Scientist: The target is a Cro/Cl family transcriptional regulator from Burkholderiales: MTNKTANQFIDAFGGTTAVARLLNIKAPSVHGWRGESRTVYDIPEDKLIRLAPMAEARGIATRKELRPDDWHLIWPELAPQEAPIPVETTPPCAHHIER
The starting binder is a nanobody: EVQLVESGGGLVQPGGSLTLSCAASGFSIINYSLAWYRQAPGKKRELVAYITSSGKIGYMKSVKGRFTISRDNAKNSVYLQMNSLRAEDTAVYYCAAYDLEREILYWGQGTLVTVSS

Folding the sequences together gives this model.
Amino acid sequence: MTNKTANQFIDAFGGTTAVARLLNIKAPSVHGWRGESRTVYDIPEDKLIRLAPMAEARGIATRKELRPDDWHLIWPELAPQEAPIPVETTPPCAHHIER
Amino acid sequence: EVQLVESGGGLVQPGGSLTLSCAASGFSIINYSLAWYRQAPGKKRELVAYITSSGKIGYMKSVKGRFTISRDNAKNSVYLQMNSLRAEDTAVYYCAAYDLEREILYWGQGTLVTVSS
Repeated sequence: MTNKTANQFIDAFGGTTAVARLLNIKAPSVHGWRGESRTVYDIPEDKLIRLAPMAEARGIATRKELRPDDWHLIWPELAPQEAPIPVETTPPCAHHIER
Repeated sequence: EVQLVESGGGLVQPGGSLTLSCAASGFSIINYSLAWYRQAPGKKRELVAYITSSGKIGYMKSVKGRFTISRDNAKNSVYLQMNSLRAEDTAVYYCAAYDLEREILYWGQGTLVTVSS
């Protein structure tokens, strides 16, 4: 897990507009995730899943710490594996995973 | 000698139903996270549904409401009930289990589901 706030996480990407561009969504939607007591885990799950690989590539947070309970299922390529060896997997698009 | 063996695949018409089963041997599924993945021709493998060791369940958006994952610890098995099947559900379906203690992901060999008129 990470202790980052939603604001810290969004700002690490370059702010509300930058995140909106990365996700191809409207800036007011991203702004709606901000709040005084909001953590990174208050970001909508589908959006956090989409941002997680980019956050890791930029050194902001790891996929494992952003999804501690299910990273091994979302990104099986991060785990050691036993045969048959899977071909490259695409992480589910964020709007493809719902609970 | 960990093994996952899928069964229940086959040919079904659109709107039909199938139940996939995954029998585990060589380990008890109680402390594992369990999932179904699928891979259609020309596409990358994608997560379909999962149930974590803590009981958290998730579904791919396009299957939510149509598919149900379940586990039966006494039978050491995991299931995928697939209803209202569509042509786009045609794929090889794989069972996977994650060993939280050893941090290793195990794969089954897959079972083919074909949804066709």
How does it sit?

Colleague: Nothing here has been made or tested, so structures and outcomes are all predictions. Numbering is sequential along each chain. The binder's Ser33, Tyr50 and Tyr98 gather around target Asp70, His72 and Leu73, while its Lys56 forms salt bridges with target Glu45 and Asp70. CDR3 follows target Pro80 to Glu82, and CDR2 and the framework meet the target's tail.

Scientist: The binder substitution p.Tyr98Gln would impair recognition of the target. True?

Colleague: True, recognition is predicted to suffer. The tyrosine rests against target His72 and Ala79, and glutamine may be a poor replacement for that broad ring. The variant cannot be placed reliably, so its contacts are unknown.

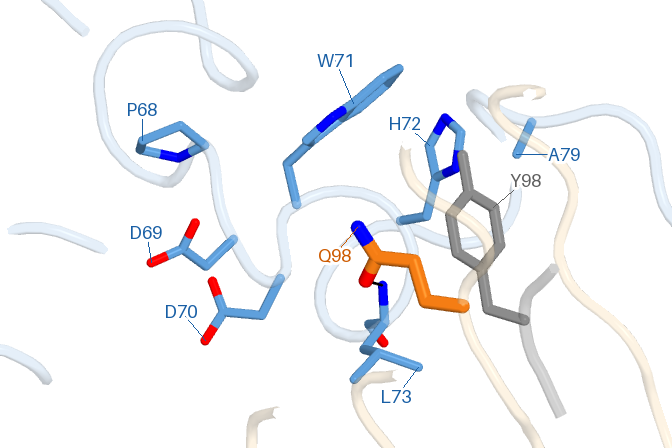
The p.Tyr98Gln site near target His72, Leu73 and Ala79, with the old side chain gray, the new one orange and target residues blue. Dashes in these pictures mark polar contacts in a single prediction; some don't hold up in repeat predictions, and the text doesn't count them.

Scientist: What happens to binding when the binder carries p.Leu105Gly?

Colleague: Predicted binding deteriorates. This CDR3 leucine lies against target Pro76 and Gln81, and hydrogen-bonds backbone to backbone with target Pro80 and Glu82. The new arrangement is uncertain, but glycine removes nonpolar surface and may loosen that pairing.

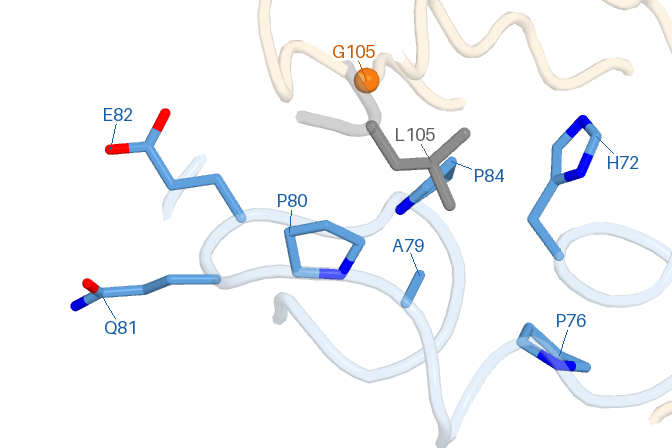
The p.Leu105Gly site with target Pro76, Pro80, Gln81 and Glu82.

Scientist: Will the target be bound less tightly after p.Ala35Leu with p.Glu103Asp?

Colleague: Yes, much less tightly, by prediction. Ala35 in CDR1 only grazes target Leu73, as Glu103 in CDR3 does target Pro80. Leucine adds bulk and aspartate shortens the acid, but no dependable structure emerges, and neither can be blamed alone.

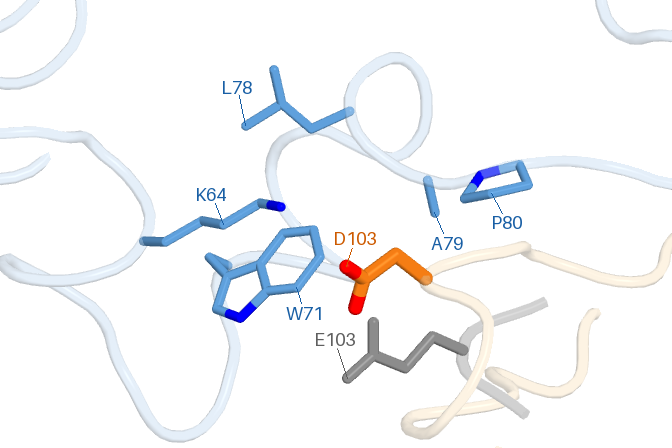
The p.Glu103Asp substitution, laid onto the earlier pose, near target Lys64, Trp71 and Pro80.

Scientist: I'm worried p.Tyr50Phe might wreck binding. Should I be?

Colleague: Yes, binding is predicted to worsen. Tyr50 in CDR2 leans on target Asp70 and Leu73 and hydrogen-bonds to target Asp70 and Arg99. Phenylalanine lacks only the hydroxyl, suggesting that group matters, although the variant's placement is uncertain.

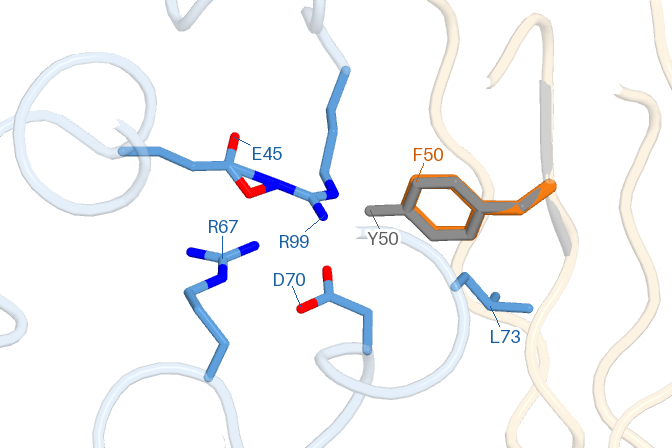
The p.Tyr50Phe substitution, laid onto the earlier pose, near target Asp70, Leu73 and Arg99.

Scientist: Should the p.Gly58Arg variant be considered a downgrade from the starting design?

Colleague: No, it is a large predicted upgrade and becomes the working design. The CDR2 glycine hardly meets target Glu98 and Arg99. Arginine forms a salt bridge with target Glu45 and lies against target Ile49, so its reach and positive charge plausibly both help. The binder also shifts, giving up some packing against target His72 and Ile97 but moving its Lys56 away from the like-charged target Arg99.

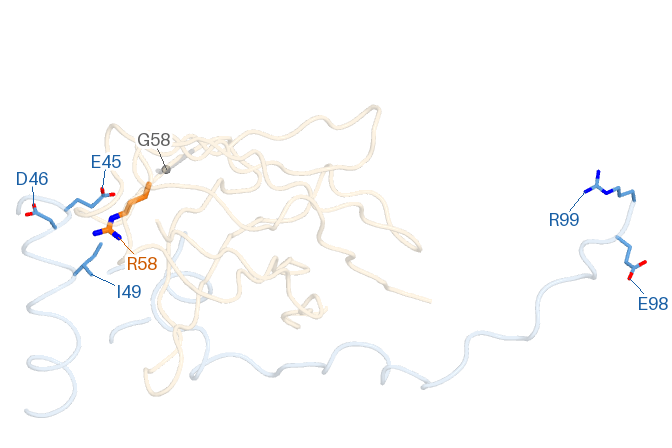
The p.Gly58Arg site with target Glu45, Ile49, Glu98 and Arg99.

Scientist: Combining p.Ser33Tyr with p.Tyr50Trp would impair recognition. True?

Colleague: True, severely so in the prediction. In CDR1, Tyr33 keeps serine's contact with target Leu73 and adds target Asp69, while the tryptophan retains the old tyrosine's contacts. However, the binder moves, separating its Lys56 from target Glu45 and its Arg58 from target Ile49. Despite new contacts in CDR3, the pair may be too bulky.

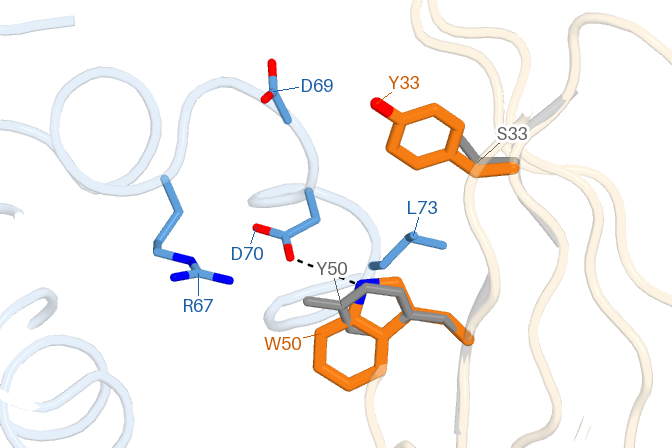
The p.Ser33Tyr and p.Tyr50Trp sites near target Asp69, Asp70 and Leu73, with the old binder laid onto the new pose.

Scientist: What happens to binding with p.Glu103Gly?

Colleague: It is expected to deteriorate. Glutamate only brushes target Pro80, and glycine only brushes target Ala79 and Pro80, so direct contacts explain little. Binder Ile104 slips off target Gln81, perhaps reflecting a more flexible loop.

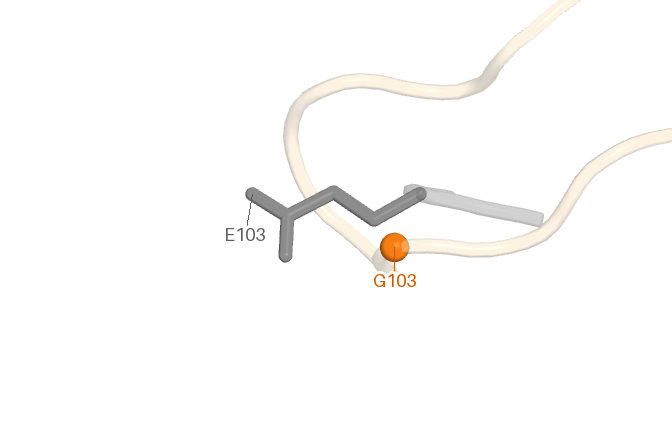
The p.Glu103Gly site, with no target residue close enough to draw.

Scientist: Will the target be bound less tightly after p.Ile104Val?

Colleague: No, about equally tightly in the prediction, and the working design keeps isoleucine. Valine stays against target Glu82 and trades target Gln81 for Pro80. Both side chains are branched and nonpolar, which may make them interchangeable here.

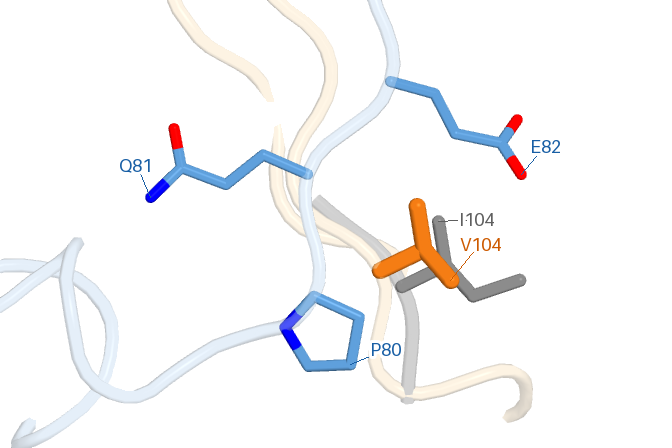
The p.Ile104Val site with target Pro80, Gln81 and Glu82.

Scientist: Should I worry about p.Ser33His together with p.Lys56Gly?

Colleague: Yes, binding is predicted to worsen greatly. Histidine adds target His72 to serine's contact with target Leu73. Glycine escapes the lysine's like-charged neighbour, target Arg67, but forfeits its salt bridge to target Glu45. The binder shifts and its Arg58 leaves target Ile49. Either substitution could contribute.

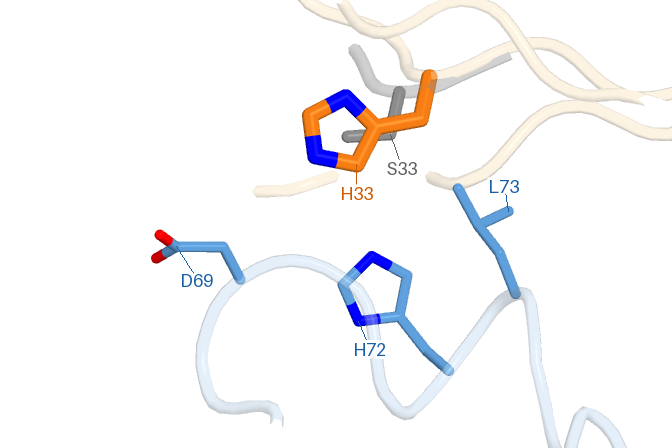
The p.Ser33His site with target Asp69, His72 and Leu73.

Scientist: Is p.Glu103Gly with p.Ile104Val a downgrade from the working design?

Colleague: Yes, a predicted downgrade. Binder position 103 still just skims target Pro80, while position 104 moves from target Gln81 and Glu82 to Pro80 and Gln81. Given how each fares alone, glycine is the likelier cause.

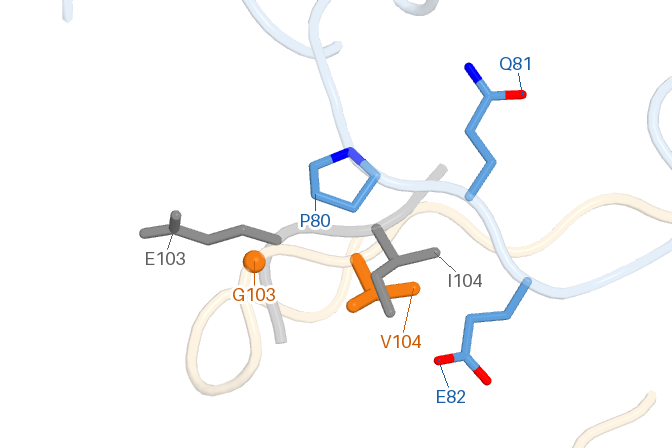
The p.Glu103Gly and p.Ile104Val sites with target Pro80, Gln81 and Glu82.

Scientist: Introducing p.Leu100Gly would impair recognition. True?

Colleague: Not true; predicted recognition stays about steady, and the substitution is not kept. This CDR3 leucine has only a glancing contact with target His72, so glycine presumably gives up little by losing it. Binder Ile104 also leaves target Gln81 without evident cost.

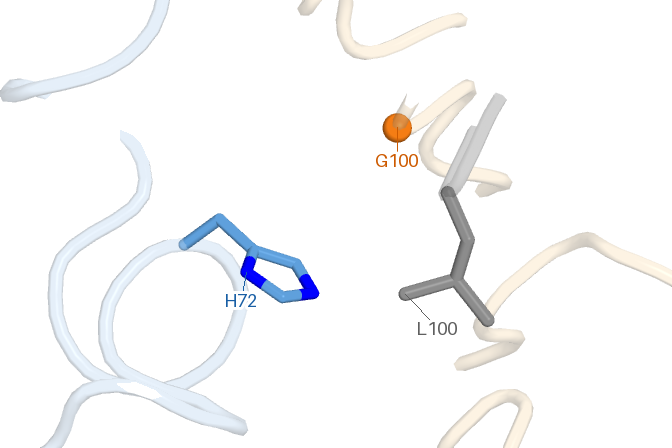
The p.Leu100Gly site with target His72.

Scientist: What happens when the binder carries p.Ile30Ser?

Colleague: Modelled binding stays roughly level, so the working design stands. Neither side chain at this CDR1 position consistently reaches the target, which may be why going from nonpolar to polar matters little.

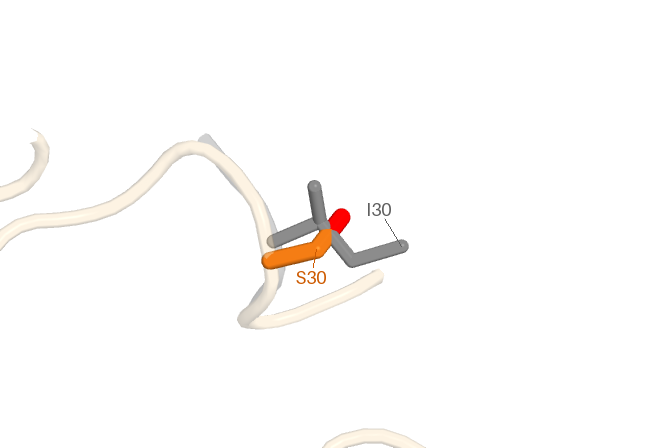
The p.Ile30Ser site, with the old binder laid onto the new pose and no target residue near enough to draw.

Scientist: Will the target be bound less tightly after p.Ser33Asn with p.Tyr50Val?

Colleague: Yes, less tightly, as modelled. Asparagine trades serine's contact with target Leu73 for hydrogen bonds to target His72 and the backbone of target Asp69. Valine keeps target Leu73 but lacks tyrosine's reach and hydroxyl, and loses target Asp70. The binder shifts and its Arg58 loses the salt bridge to target Glu45, so the new bonds seem insufficient compensation.

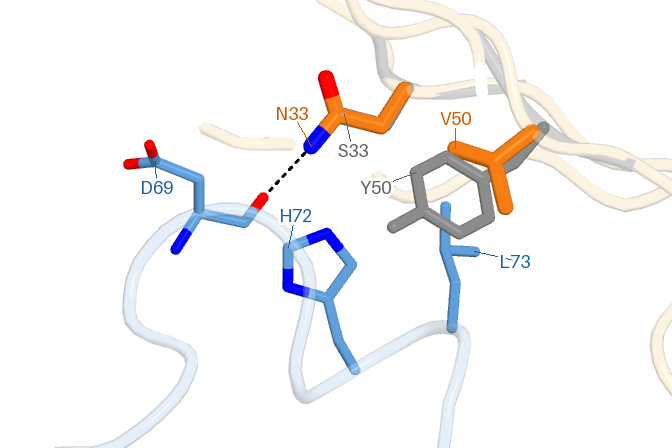
The p.Ser33Asn and p.Tyr50Val sites near target Asp69, His72 and Leu73, with the old binder laid onto the new pose.

Scientist: I'm worried about p.Tyr50Lys with p.Tyr106Asn. Should I be?

Colleague: Yes, binding is predicted to worsen sharply. The binder loses two rings, one against target Asp70 and Leu73, the other in CDR3 against target Glu82. The polar replacements may not supply that packing, but their placement is unresolved and their effects cannot be separated.

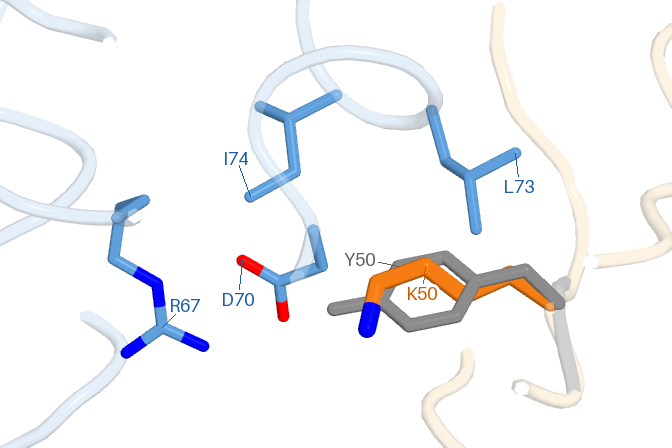
The p.Tyr50Lys substitution, laid onto the earlier pose, near target Arg67, Asp70 and Leu73.

Scientist: Should p.Tyr98Gln with p.Ile104Val count as a downgrade?

Colleague: Yes, a computed downgrade. Glutamine keeps target His72 and adds Leu73, while valine exchanges target Gln81 and Glu82 for Pro80. The binder resettles, gaining other CDR3 contacts but losing the backbone bond from its Leu105 to target Pro80. Valine alone is neutral, which points toward the missing ring.

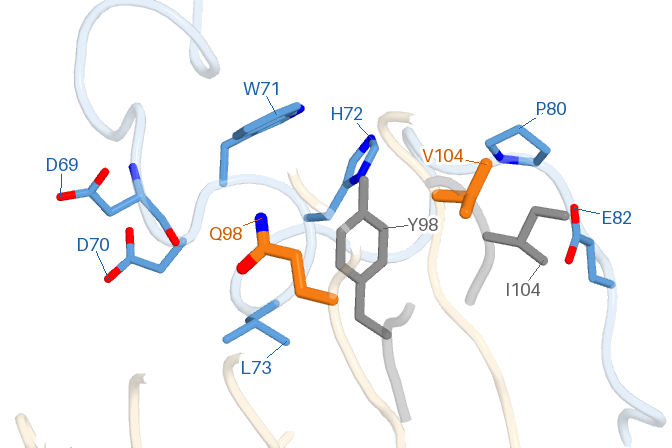
The p.Tyr98Gln and p.Ile104Val sites with target His72, Leu73, Pro80 and Glu82.

Scientist: Making p.Tyr98Lys would impair recognition. True?

Colleague: True, and the predicted loss is large. Lysine also keeps target His72 and adds Leu73, but the binder moves. Its Lys56 loses target Glu45, and its Lys61 approaches the similarly positive target Lys47. The ring may hold an orientation that neither flexible replacement maintains.

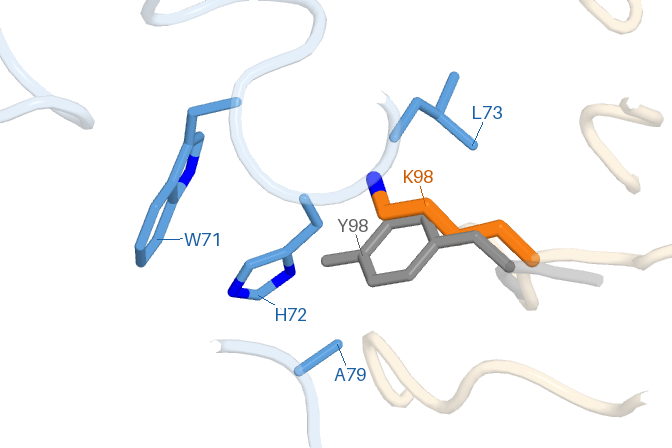
The p.Tyr98Lys site with target Trp71, His72, Leu73 and Ala79.

Scientist: What happens with p.Ser33His alone?

Colleague: Predicted binding deteriorates. Histidine again touches target His72 as well as Leu73, but binder Lys56 loses target Glu45 and binder Arg58 loses target Ile49, so the extra bulk may disturb CDR2. The loss is milder than with p.Lys56Gly added, suggesting that the lysine contributes beyond that salt bridge.

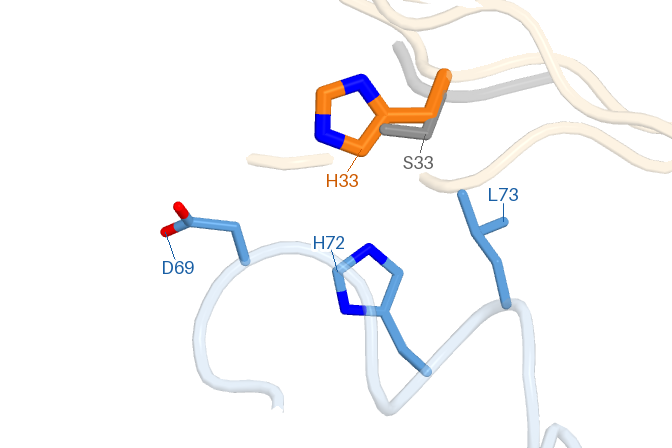
The p.Ser33His site beside target Asp69, His72 and Leu73.

Scientist: Will the target be bound less tightly after p.Ser33Asn with p.Arg58Gly?

Colleague: Yes, far less tightly, by prediction. Asparagine keeps target Leu73 and gains a hydrogen bond to target His72. Glycine surrenders target Glu45 and Ile49, merely grazing target Glu98, and binder Tyr50 leaves target Asp70 as the complex rearranges. This fits an important role for arginine, though asparagine may share the blame.

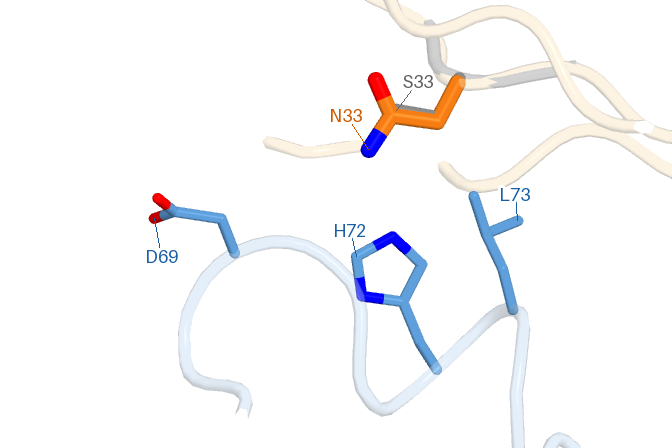
The p.Ser33Asn site near target Asp69, His72 and Leu73, with the old binder laid onto the new pose.

Scientist: Should I worry that p.Tyr32Ser with p.Ile104Val might wreck binding?

Colleague: No, the pair is predicted to enhance it, and both enter the working design. Valine adds target Pro80 while keeping Gln81 and Glu82. The binder shifts, its Lys56 switching salt bridges from target Glu45 to Asp70 and its Arg58 moving its packing from target Ile49 to Glu45. Valine alone is neutral, so the CDR1 serine seems to matter, by itself or in combination. Neither residue at binder position 32 holds a contact with the target, so the effect is presumably indirect.

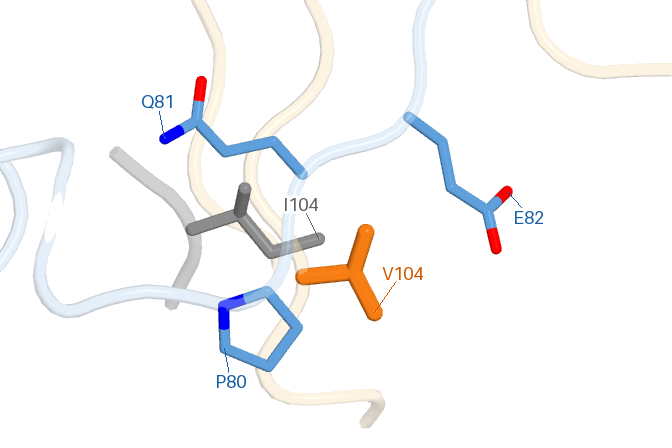
The p.Ile104Val site beside target Pro80, Gln81 and Glu82.

Scientist: Which design comes out best overall?

Colleague: The one carrying p.Tyr32Ser, p.Gly58Arg and p.Ile104Val, predicted to bind far better than the start and with a confidently modelled interface: EVQLVESGGGLVQPGGSLTLSCAASGFSIINSSLAWYRQAPGKKRELVAYITSSGKIRYMKSVKGRFTISRDNAKNSVYLQMNSLRAEDTAVYYCAAYDLEREVLYWGQGTLVTVSS

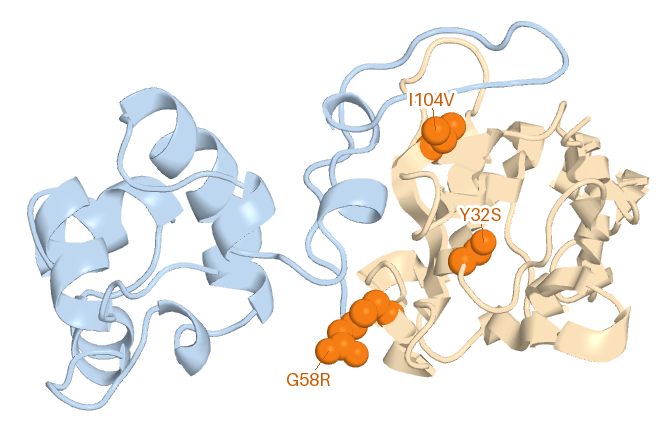
The final complex, with the target pale blue, the binder pale orange and the side chains that differ from the start as orange spheres.

Scientist: What does this target want from a binder?

Colleague: The predictions favor long, positive CDR2 side chains facing its acids: binder Arg58 for target Glu45 above all, and binder Lys56 for target Asp70. Around target Asp70, His72 and Leu73, they favor the binder's Tyr50 with its hydroxyl, an aromatic Tyr98 and a small Ser33. Along target Pro76 to Glu82, they favor binder Leu105 for packing and backbone pairing, with valine or isoleucine at 104.

Binder positions 30 and 100 tolerate the smaller residues tried, and serine at 32 is favored alongside valine at 104. The predictions argue against glycine at binder positions 56, 58, 103 or 105, against enlarging 33, and against replacing either central tyrosine. An extra local contact appears to be a poor trade when it displaces the binder and costs a CDR2 salt bridge.